An arginine at the start of a helix is the most distinctive residue of this site on a putative transcriptional regulatory protein from Actinomycetota. Its long side chain offers a binder both a positive charge and a surface for aromatic rings to rest against.

The target sequence, which may be one domain of the protein, is: MLTCETQGAALARLGRALADPNRCRILVAVLDGVSYPGRLADQLGLSRSNVSNHLACLRGCGLVVATYEGRQVRYSLADAHLARALRELVQVVLAVDTAEPCVDEALR

The starting design, an 80-residue minibinder, is: MSKSKKKMQEAFEVAYEEFLKGNKPEGEPSSASGLLNNFEDFAAFVYSDFWEEYPDEVPKDEIDPEEFKKNLKEFLLSKQ

Backbone model:
């Protein structure tokens, strides 16, 4: 079982991984079953190098794994809890006008 | 070098040039060091593309993914 400090570190790692809009688009596409790096680049309209760098970040943070299956490399979510959490997160309705930027920590 | 290795080297050159053009600041290429830092994900693209681009140019069951990645890493090291 994770300690309070370890749980906080895990959440912060997830938050950093989610802080890039294109990385989020990739993560959601993987959640929806788009597993192949070329397909991710094509469907999202992102360069192959950009997708590669984001996948490296996601894999380095522990959110995805890459598996060699014959002639394909499949990216998948690393954990079923993550998949369930992401499905819930994408449904969250924020209690603020999301057209407004978040107030940064320095204004407090 | 073997016929399979020659086709891999051709594919590596194409992929290297393509990735050097993508995401780089205007007029400045990505580097072989950058690709080595994110090697597994670069390799995933190159491996998948190799089979799509060259489906019948090498015997398909002769290329082991680990040998493919070893050769690709050696290629990137030679570009530094």
């Amino acid at each position: 079982m994770l300690t309070c400090e370890t749980q906080g570190a895990a959440l912060a790692r997830l938050g950093r991984a989610l802080a890039d809009p294109n990385r989020c688009r990739i993560l959601v596409a993987v959640l929806d079953g788009v597993s192949y790096p070329g397909r991710l680049a094509d469907q999202l309209g992102l360069s192959r190098s950009n997708v590669s760098n984001h996948l490296a970040c996601l894999r380095g943070c522990g959110l995805v794994v890459a598996t060699y299956e014959g002639r394909q490399v499949r990216y998948s979510l690393a954990d079923a809890h993550l998949a369930r959490a992401l499905r819930e997160l994408v449904q969250v309705v924020l209690a603020v006008d999301t057209a407004e930027p978040c107030v940064d920590e320095a204004l407090r | 070098m073997s016929k399979s290795k020659k086709k891999m080297q051709e594919a590596f050159e194409v992929a290297y040039e393509e990735f050097l053009k993508g995401n780089k600041p205007e007029g400045e290429p990505s580097s072989a060091s950058g690709l080595l830092n994110n090697f597994e994900d670069f390799a995933a693209f190159v491996y998948s593309d190799f089979w799509e681009e060259y489906p019948d140019e090498v015997p398909k069951d002769e290329i082991d993914p680990e040998e493919f990645k070893k050769n690709l890493k050696e290629f990137l090291l030679s570009k530094q």

All structures and binding outcomes described here are computational estimates, and none has been measured.

The arginine is target Arg48, and the site continues along its helix to Arg59 and across to strands bearing Tyr68, Val73 and Tyr75, with Arg71 on the loop between them. The binder covers this surface mainly with its third helix, which includes Asp41, Ala44, Phe45, Tyr47 and Asp49. Every mutation is in the binder, and each mutant is made from and compared with the incumbent, the best design so far.

The mutant carrying E18P, A44V and Y47F scores far below the starting design. Proline removes a salt bridge to target Arg48 and may distort the first helix, valine adds bulk where alanine meets target Val73 and Tyr75, and phenylalanine lacks the hydroxyl for a hydrogen bond to the backbone of target Gly70. No reliable binding geometry emerges, so these explanations remain inferences.

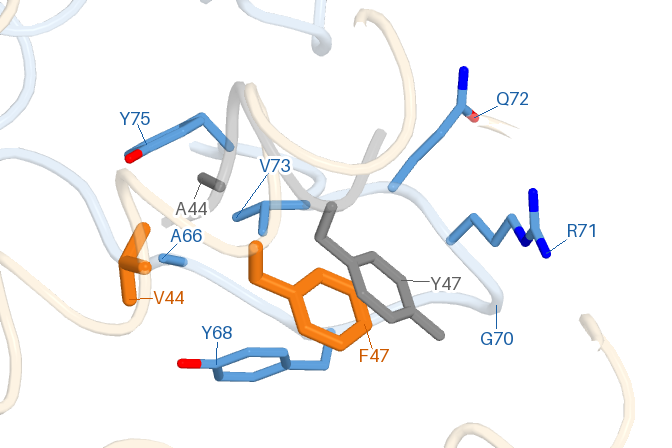
Y47F and A44V are shown near target Tyr68, Gly70, Val73 and Tyr75, with old side chains in gray, new ones in orange and target residues in blue. In every panel, a dashed line is a polar contact in that particular model; only those that persist from model to model count as bonds in the text.

With E40Q, D49I and P65D, predicted affinity is much lower. In the incumbent, binder Glu40 lies against target Arg59, Asp49 pairs with target Arg48, and Pro65 in the fourth helix rests on target Tyr68. Removing acids beside arginines plausibly costs attraction, although the mutant cannot be placed with confidence.

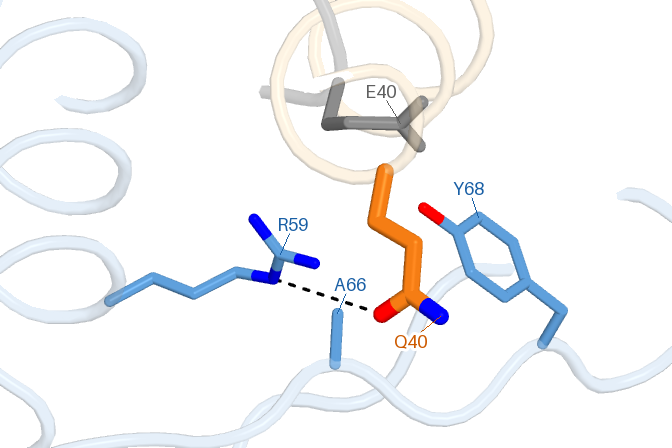
E40Q is shown with target Arg59, Ala66 and Tyr68.

Combining E18F, F42N and Y47L is predicted to weaken binding severely. The charge facing target Arg48 disappears, as does the ring lying against target Tyr68 and Arg71. Binder Phe42 bonds to target Ser52 through its backbone, which asparagine could also do, but the modelled complex is too uncertain to show what survives.

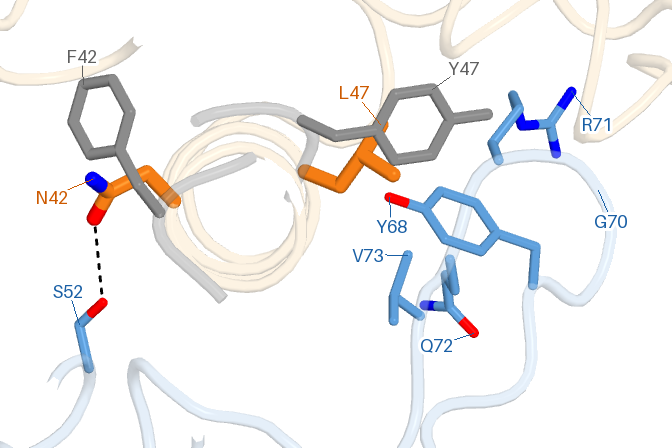
Y47L and F42N appear with target Ser52, Tyr68, Gly70 and Arg71.

For A44R with E52Y, both in the third helix, the predicted effect is strongly negative. Binder Glu52 has no persistent partner in the incumbent, whereas Ala44 sits against target Val73 and Tyr75. An arginine there may be crowded and repelled by target Arg59, though no dependable structure confirms this.

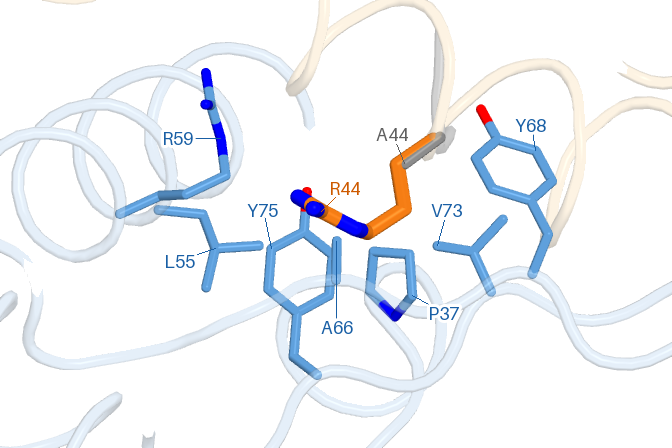
A44R is overlaid on the incumbent's pose among target Arg59, Val73 and Tyr75.

The pair D41N and E52V scores far below the incumbent. Binder Asp41 nestles against target Ser52, Leu55 and Ala56, forming a salt bridge with Arg59 and a hydrogen bond with Tyr75. Asparagine keeps the size but gives up the charge, a likely cost, although its contacts are unresolved and E52V may contribute.

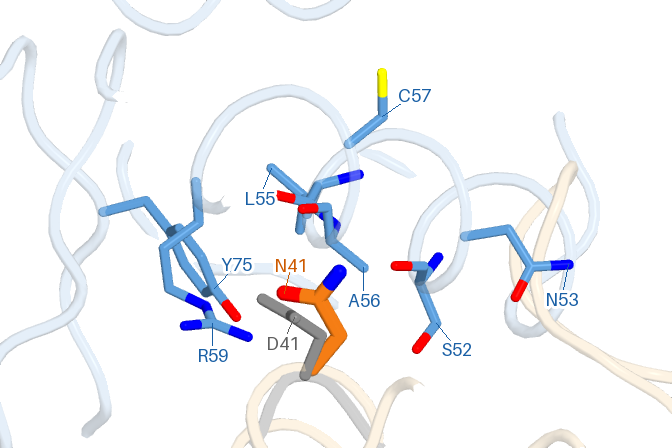
D41N is overlaid on the incumbent's pose beside target Ser52, Ala56, Arg59 and Tyr75.

Together, D49E, P65S and K69Y are predicted to impair binding greatly. Glutamate preserves the charge facing target Arg48 but changes its reach, while the other mutations replace the fourth helix's contacts with target Tyr68. Without a trustworthy model of the complex, the cause stays open.

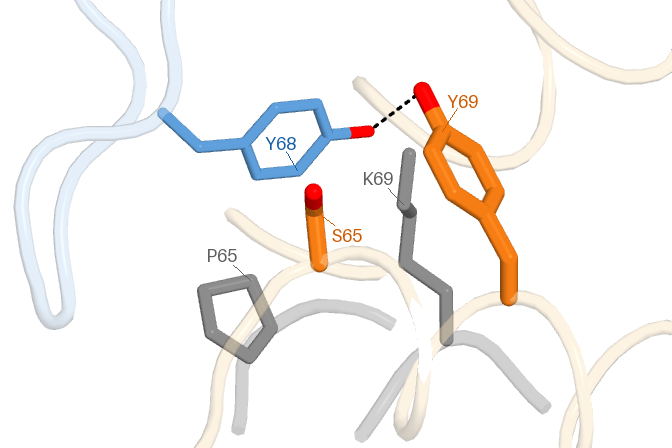
K69Y and P65S are shown with target Tyr68.

With E26D and K60E, predicted affinity is higher, and this mutant becomes the incumbent. Binder Lys60, on a loop, lies against target Arg71 despite their like charges. Glutamate keeps that contact and adds a salt bridge, which makes the charge reversal the likelier explanation. Binder position 26 has no stable contact before or after, but E26D cannot be dismissed, since nearby Phe19, Lys24 and Pro25 gain contacts with target Ser49, Asn53 and Asn50, respectively.

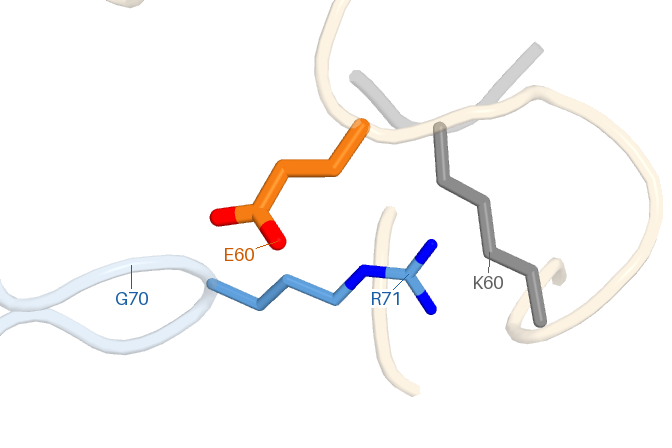
K60E is shown with target Gly70 and Arg71.

The predicted effect of D41E with F45A is large and negative. The longer acid still touches target Ala56 and Arg59 but loses the salt bridge and the hydrogen bond to Tyr75, suggesting that charge alone is insufficient. Binder Phe45 spreads over a patch including target Pro37, Arg48, Val51 and Ser52, whereas alanine only grazes Ser52. Either loss could dominate.

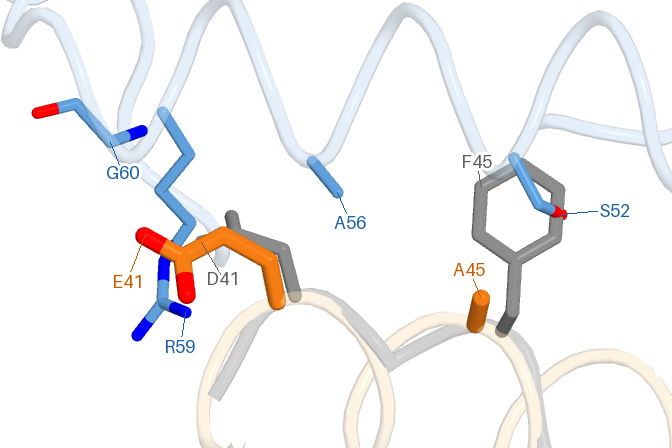
D41E and F45A appear near target Ser52, Ala56 and Arg59, with the old binder overlaid on the new pose.

Introducing N23L, P25Q and S30N leaves predicted affinity essentially unchanged, and the incumbent stays. The backbone hydrogen bond from binder position 23 moves from target Ser47 to Ser49, which the leucine also touches. Gln25 gives up the proline's contacts with target Asn50, Asn53 and His54, and Asn30 loses a hydrogen bond to target Ser49. This edge of the interface appears tolerant.

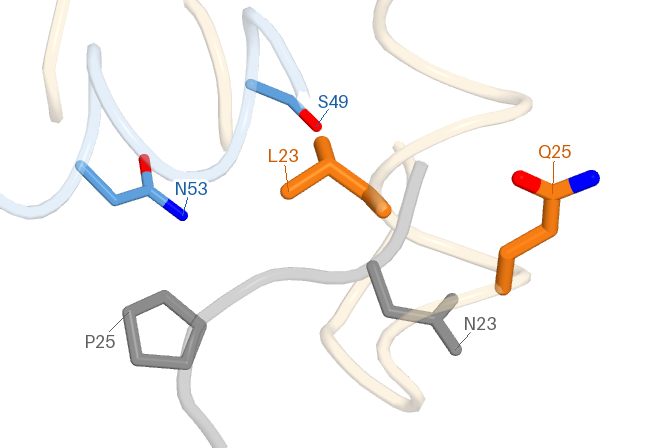
P25Q and N23L appear with target Ser49 and Asn53, the old binder being overlaid on the new pose.

The combination of E18I, E40L and D49N scores far below the incumbent. Binder Glu18 now only brushes target Arg48, but Asp49 forms a salt bridge with it, and Glu40 adjoins target Arg59. Stripping negative charge from this face probably suits the arginines poorly, though the new contacts cannot be assigned reliably.

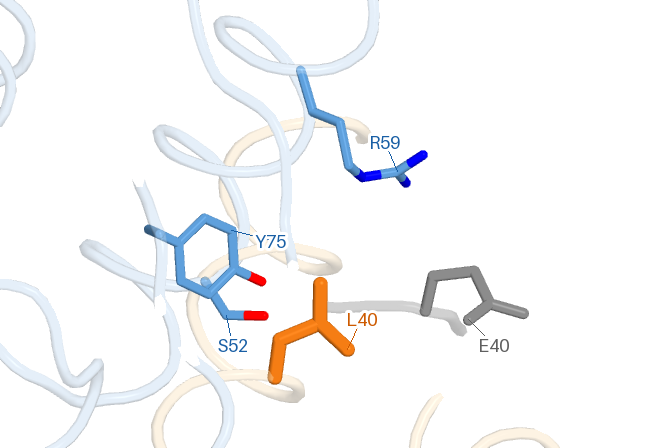
E40L is overlaid on the incumbent's pose with target Ser52, Arg59 and Tyr75.

F45L with E52L is predicted to weaken binding sharply. Leu45 still reaches target Pro37, Arg48 and Ser52 but misses Gly38, Ala41 and Val51, so a smaller hydrophobic group may not replace the ring. Binder Glu52 has a salt bridge to target Arg39 in this incumbent, and its loss could also matter.

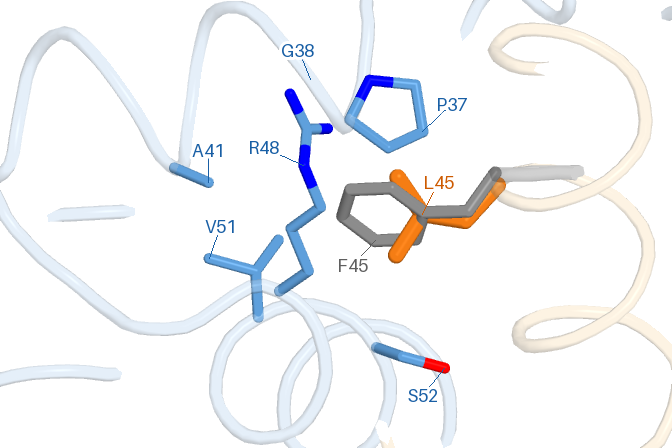
F45L is shown among target Pro37, Arg48, Val51 and Ser52.

For E18D and A44W, predicted affinity is far lower. The first mutation shortens an acid in marginal contact with target Arg48, while the second puts the largest side chain where a methyl group meets target Val73 and Tyr75. Crowding is the natural inference, but the mutant's placement is uncertain.

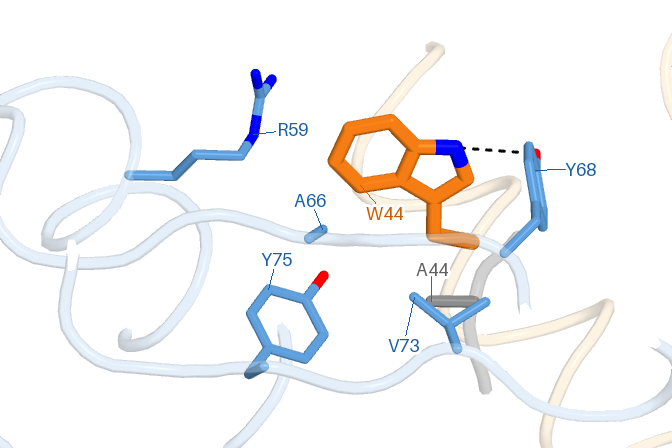
A44W is shown with target Arg59, Tyr68, Val73 and Tyr75.

The set E18Y, P25M and D41A has a strongly negative predicted effect. Tyr18 gains a hydrogen bond to target Ser49, and Met25 keeps only a faint contact with target Asn53. Binder Ala41 touches just target Ala56, abandoning the polar bonds to Arg59 and Tyr75. New contacts around target Arg71 apparently fail to compensate.

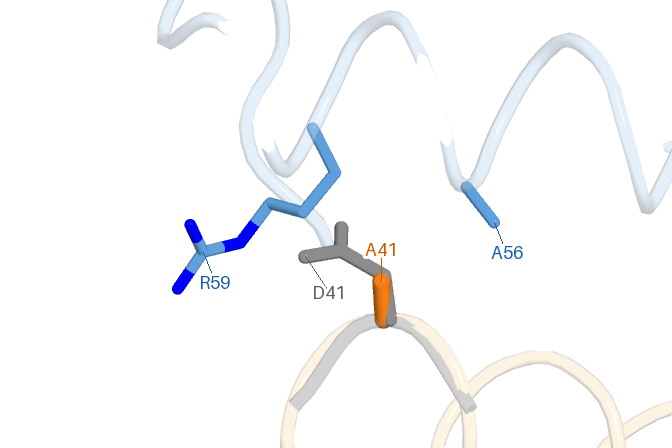
D41A appears beside target Ala56 and Arg59, with the old binder overlaid on the new pose.

The neighbouring mutations A43I and A44M are predicted to impair binding severely. Binder position 43 scarcely reaches target Tyr68 in either form. Methionine extends to target Arg59, Ala66 and Tyr68, retaining Val73 but losing Tyr75, while binder Phe19 loses its hold on target Arg48 and Ser52. The added bulk may shift the binder, so that broader local contact comes at a cost elsewhere.

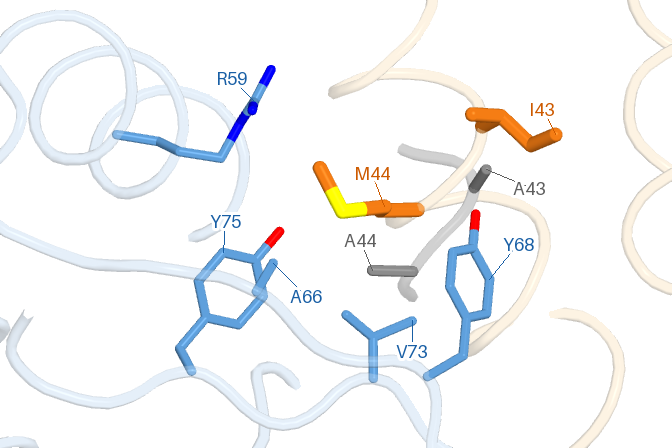
A44M and A43I are shown with target Arg59, Ala66, Tyr68, Val73 and Tyr75.

The mutant carrying P25A, P55G and E62D scores above the incumbent and replaces it. Ala25 relinquishes the proline's target contacts, Gly55 keeps a loop backbone hydrogen bond to target Arg71, and position 62 remains without a lasting partner. Binder Asn23 and Asp26 gain hydrogen bonds to target Asn53 and Ser47, respectively, while other contacts nearby disappear. Removing prolines may let the backbone settle differently, but the contacts do not clearly explain the gain.

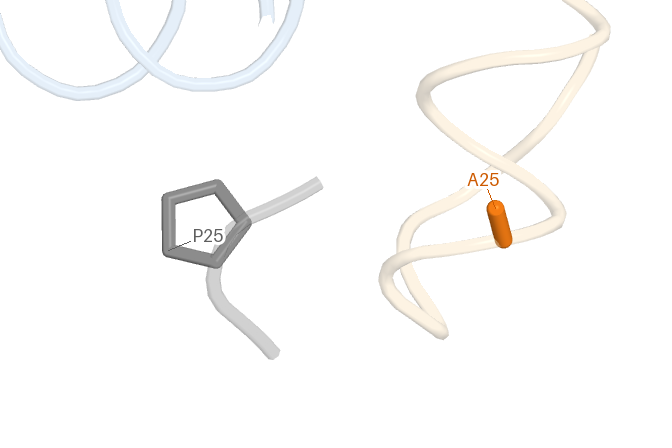
P25A is shown with the old binder overlaid on the new pose and no target residue near enough to draw.

With E28Q, D49Y and G55N, predicted affinity is lower. Binder position 28 remains in slight contact with target Asn53, and Asn55 still offers a hydrogen bond to target Arg71. Tyr49, however, trades the salt bridge to target Arg48 for a glancing touch, and binder Asp41 loses contact with target Ser52 and Leu55. These losses plausibly account for the decline.

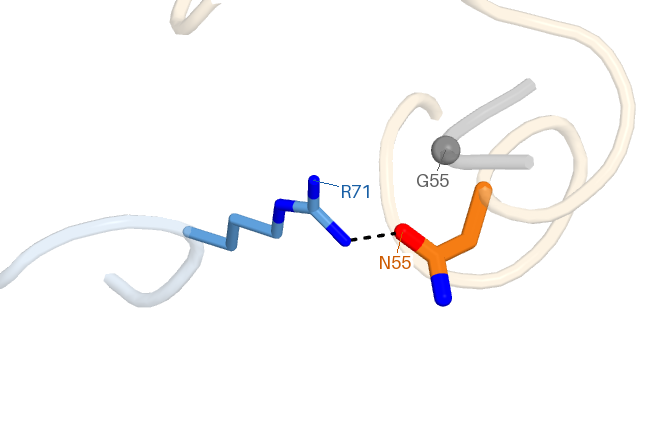
G55N is shown with target Arg71.

Combining N23T, A44K and S48P is predicted to weaken binding greatly. Thr23 loses the hydrogen bonds to target Ser49 and Asn53, and Lys44, while lying across the strands, brings positive charge close to target Arg59. Binder Pro48 meets target Gln72 and Val73 more fully than serine does, but may distort the third helix. Contacts made by binder Asn38, Glu40 and Asp41 also diminish.

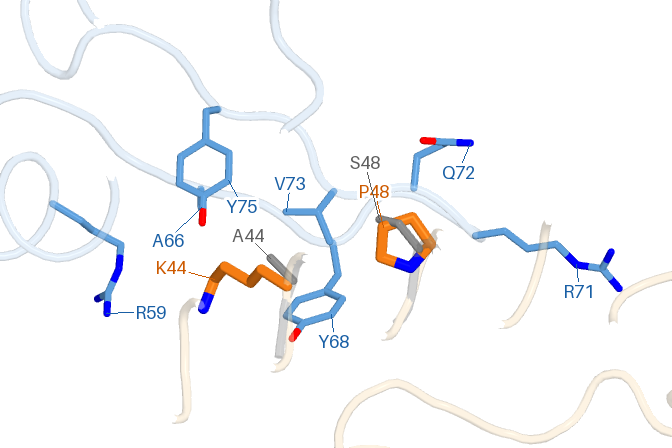
A44K and S48P appear with target Arg59, Gln72, Val73 and Tyr75.

The best design overall therefore carries E26D and K60E together with P25A, P55G and E62D. It scores far above the starting design, and its interface is predicted with confidence.

Its sequence is: MSKSKKKMQEAFEVAYEEFLKGNKADGEPSSASGLLNNFEDFAAFVYSDFWEEYGDEVPEDDIDPEEFKKNLKEFLLSKQ

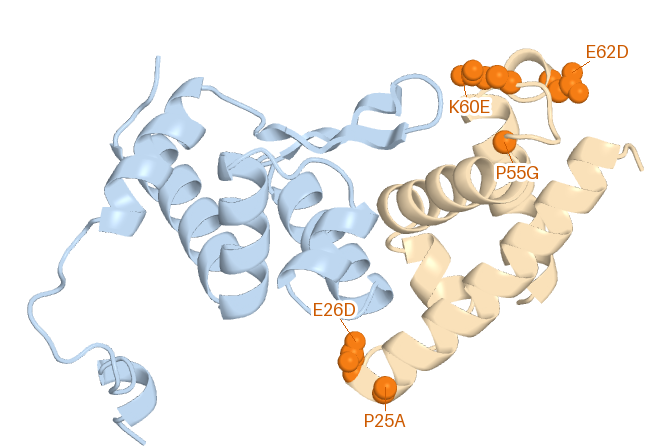
The whole final complex shows the target in pale blue and the binder in pale orange, with side chains that differ from the start as orange spheres.

The predictions favor a binder that answers the target's arginines with acids: Glu18 and Asp49 for target Arg48, a short Asp41 for target Arg59 and Tyr75, and Glu60 for target Arg71. Between these charges they favor an aromatic Phe45 over target Pro37 and Val51, a small Ala44 against target Val73 and Tyr75, and a Tyr47 whose ring and hydroxyl engage target Tyr68 and the adjoining loop. Binder Phe19 supports this core beside target Arg48, as do Pro65 and Lys69 on target Tyr68.

Because mutations always come in groups, each positional preference is an inference. With that limit, the predictions argue against enlarging binder position 44, shrinking Phe45, changing the length or charge of Asp41 and Asp49, or setting positive side chains beside the target's arginines. They favor keeping the binding face of the third helix intact and making adjustments in the loops and at the end of the first helix.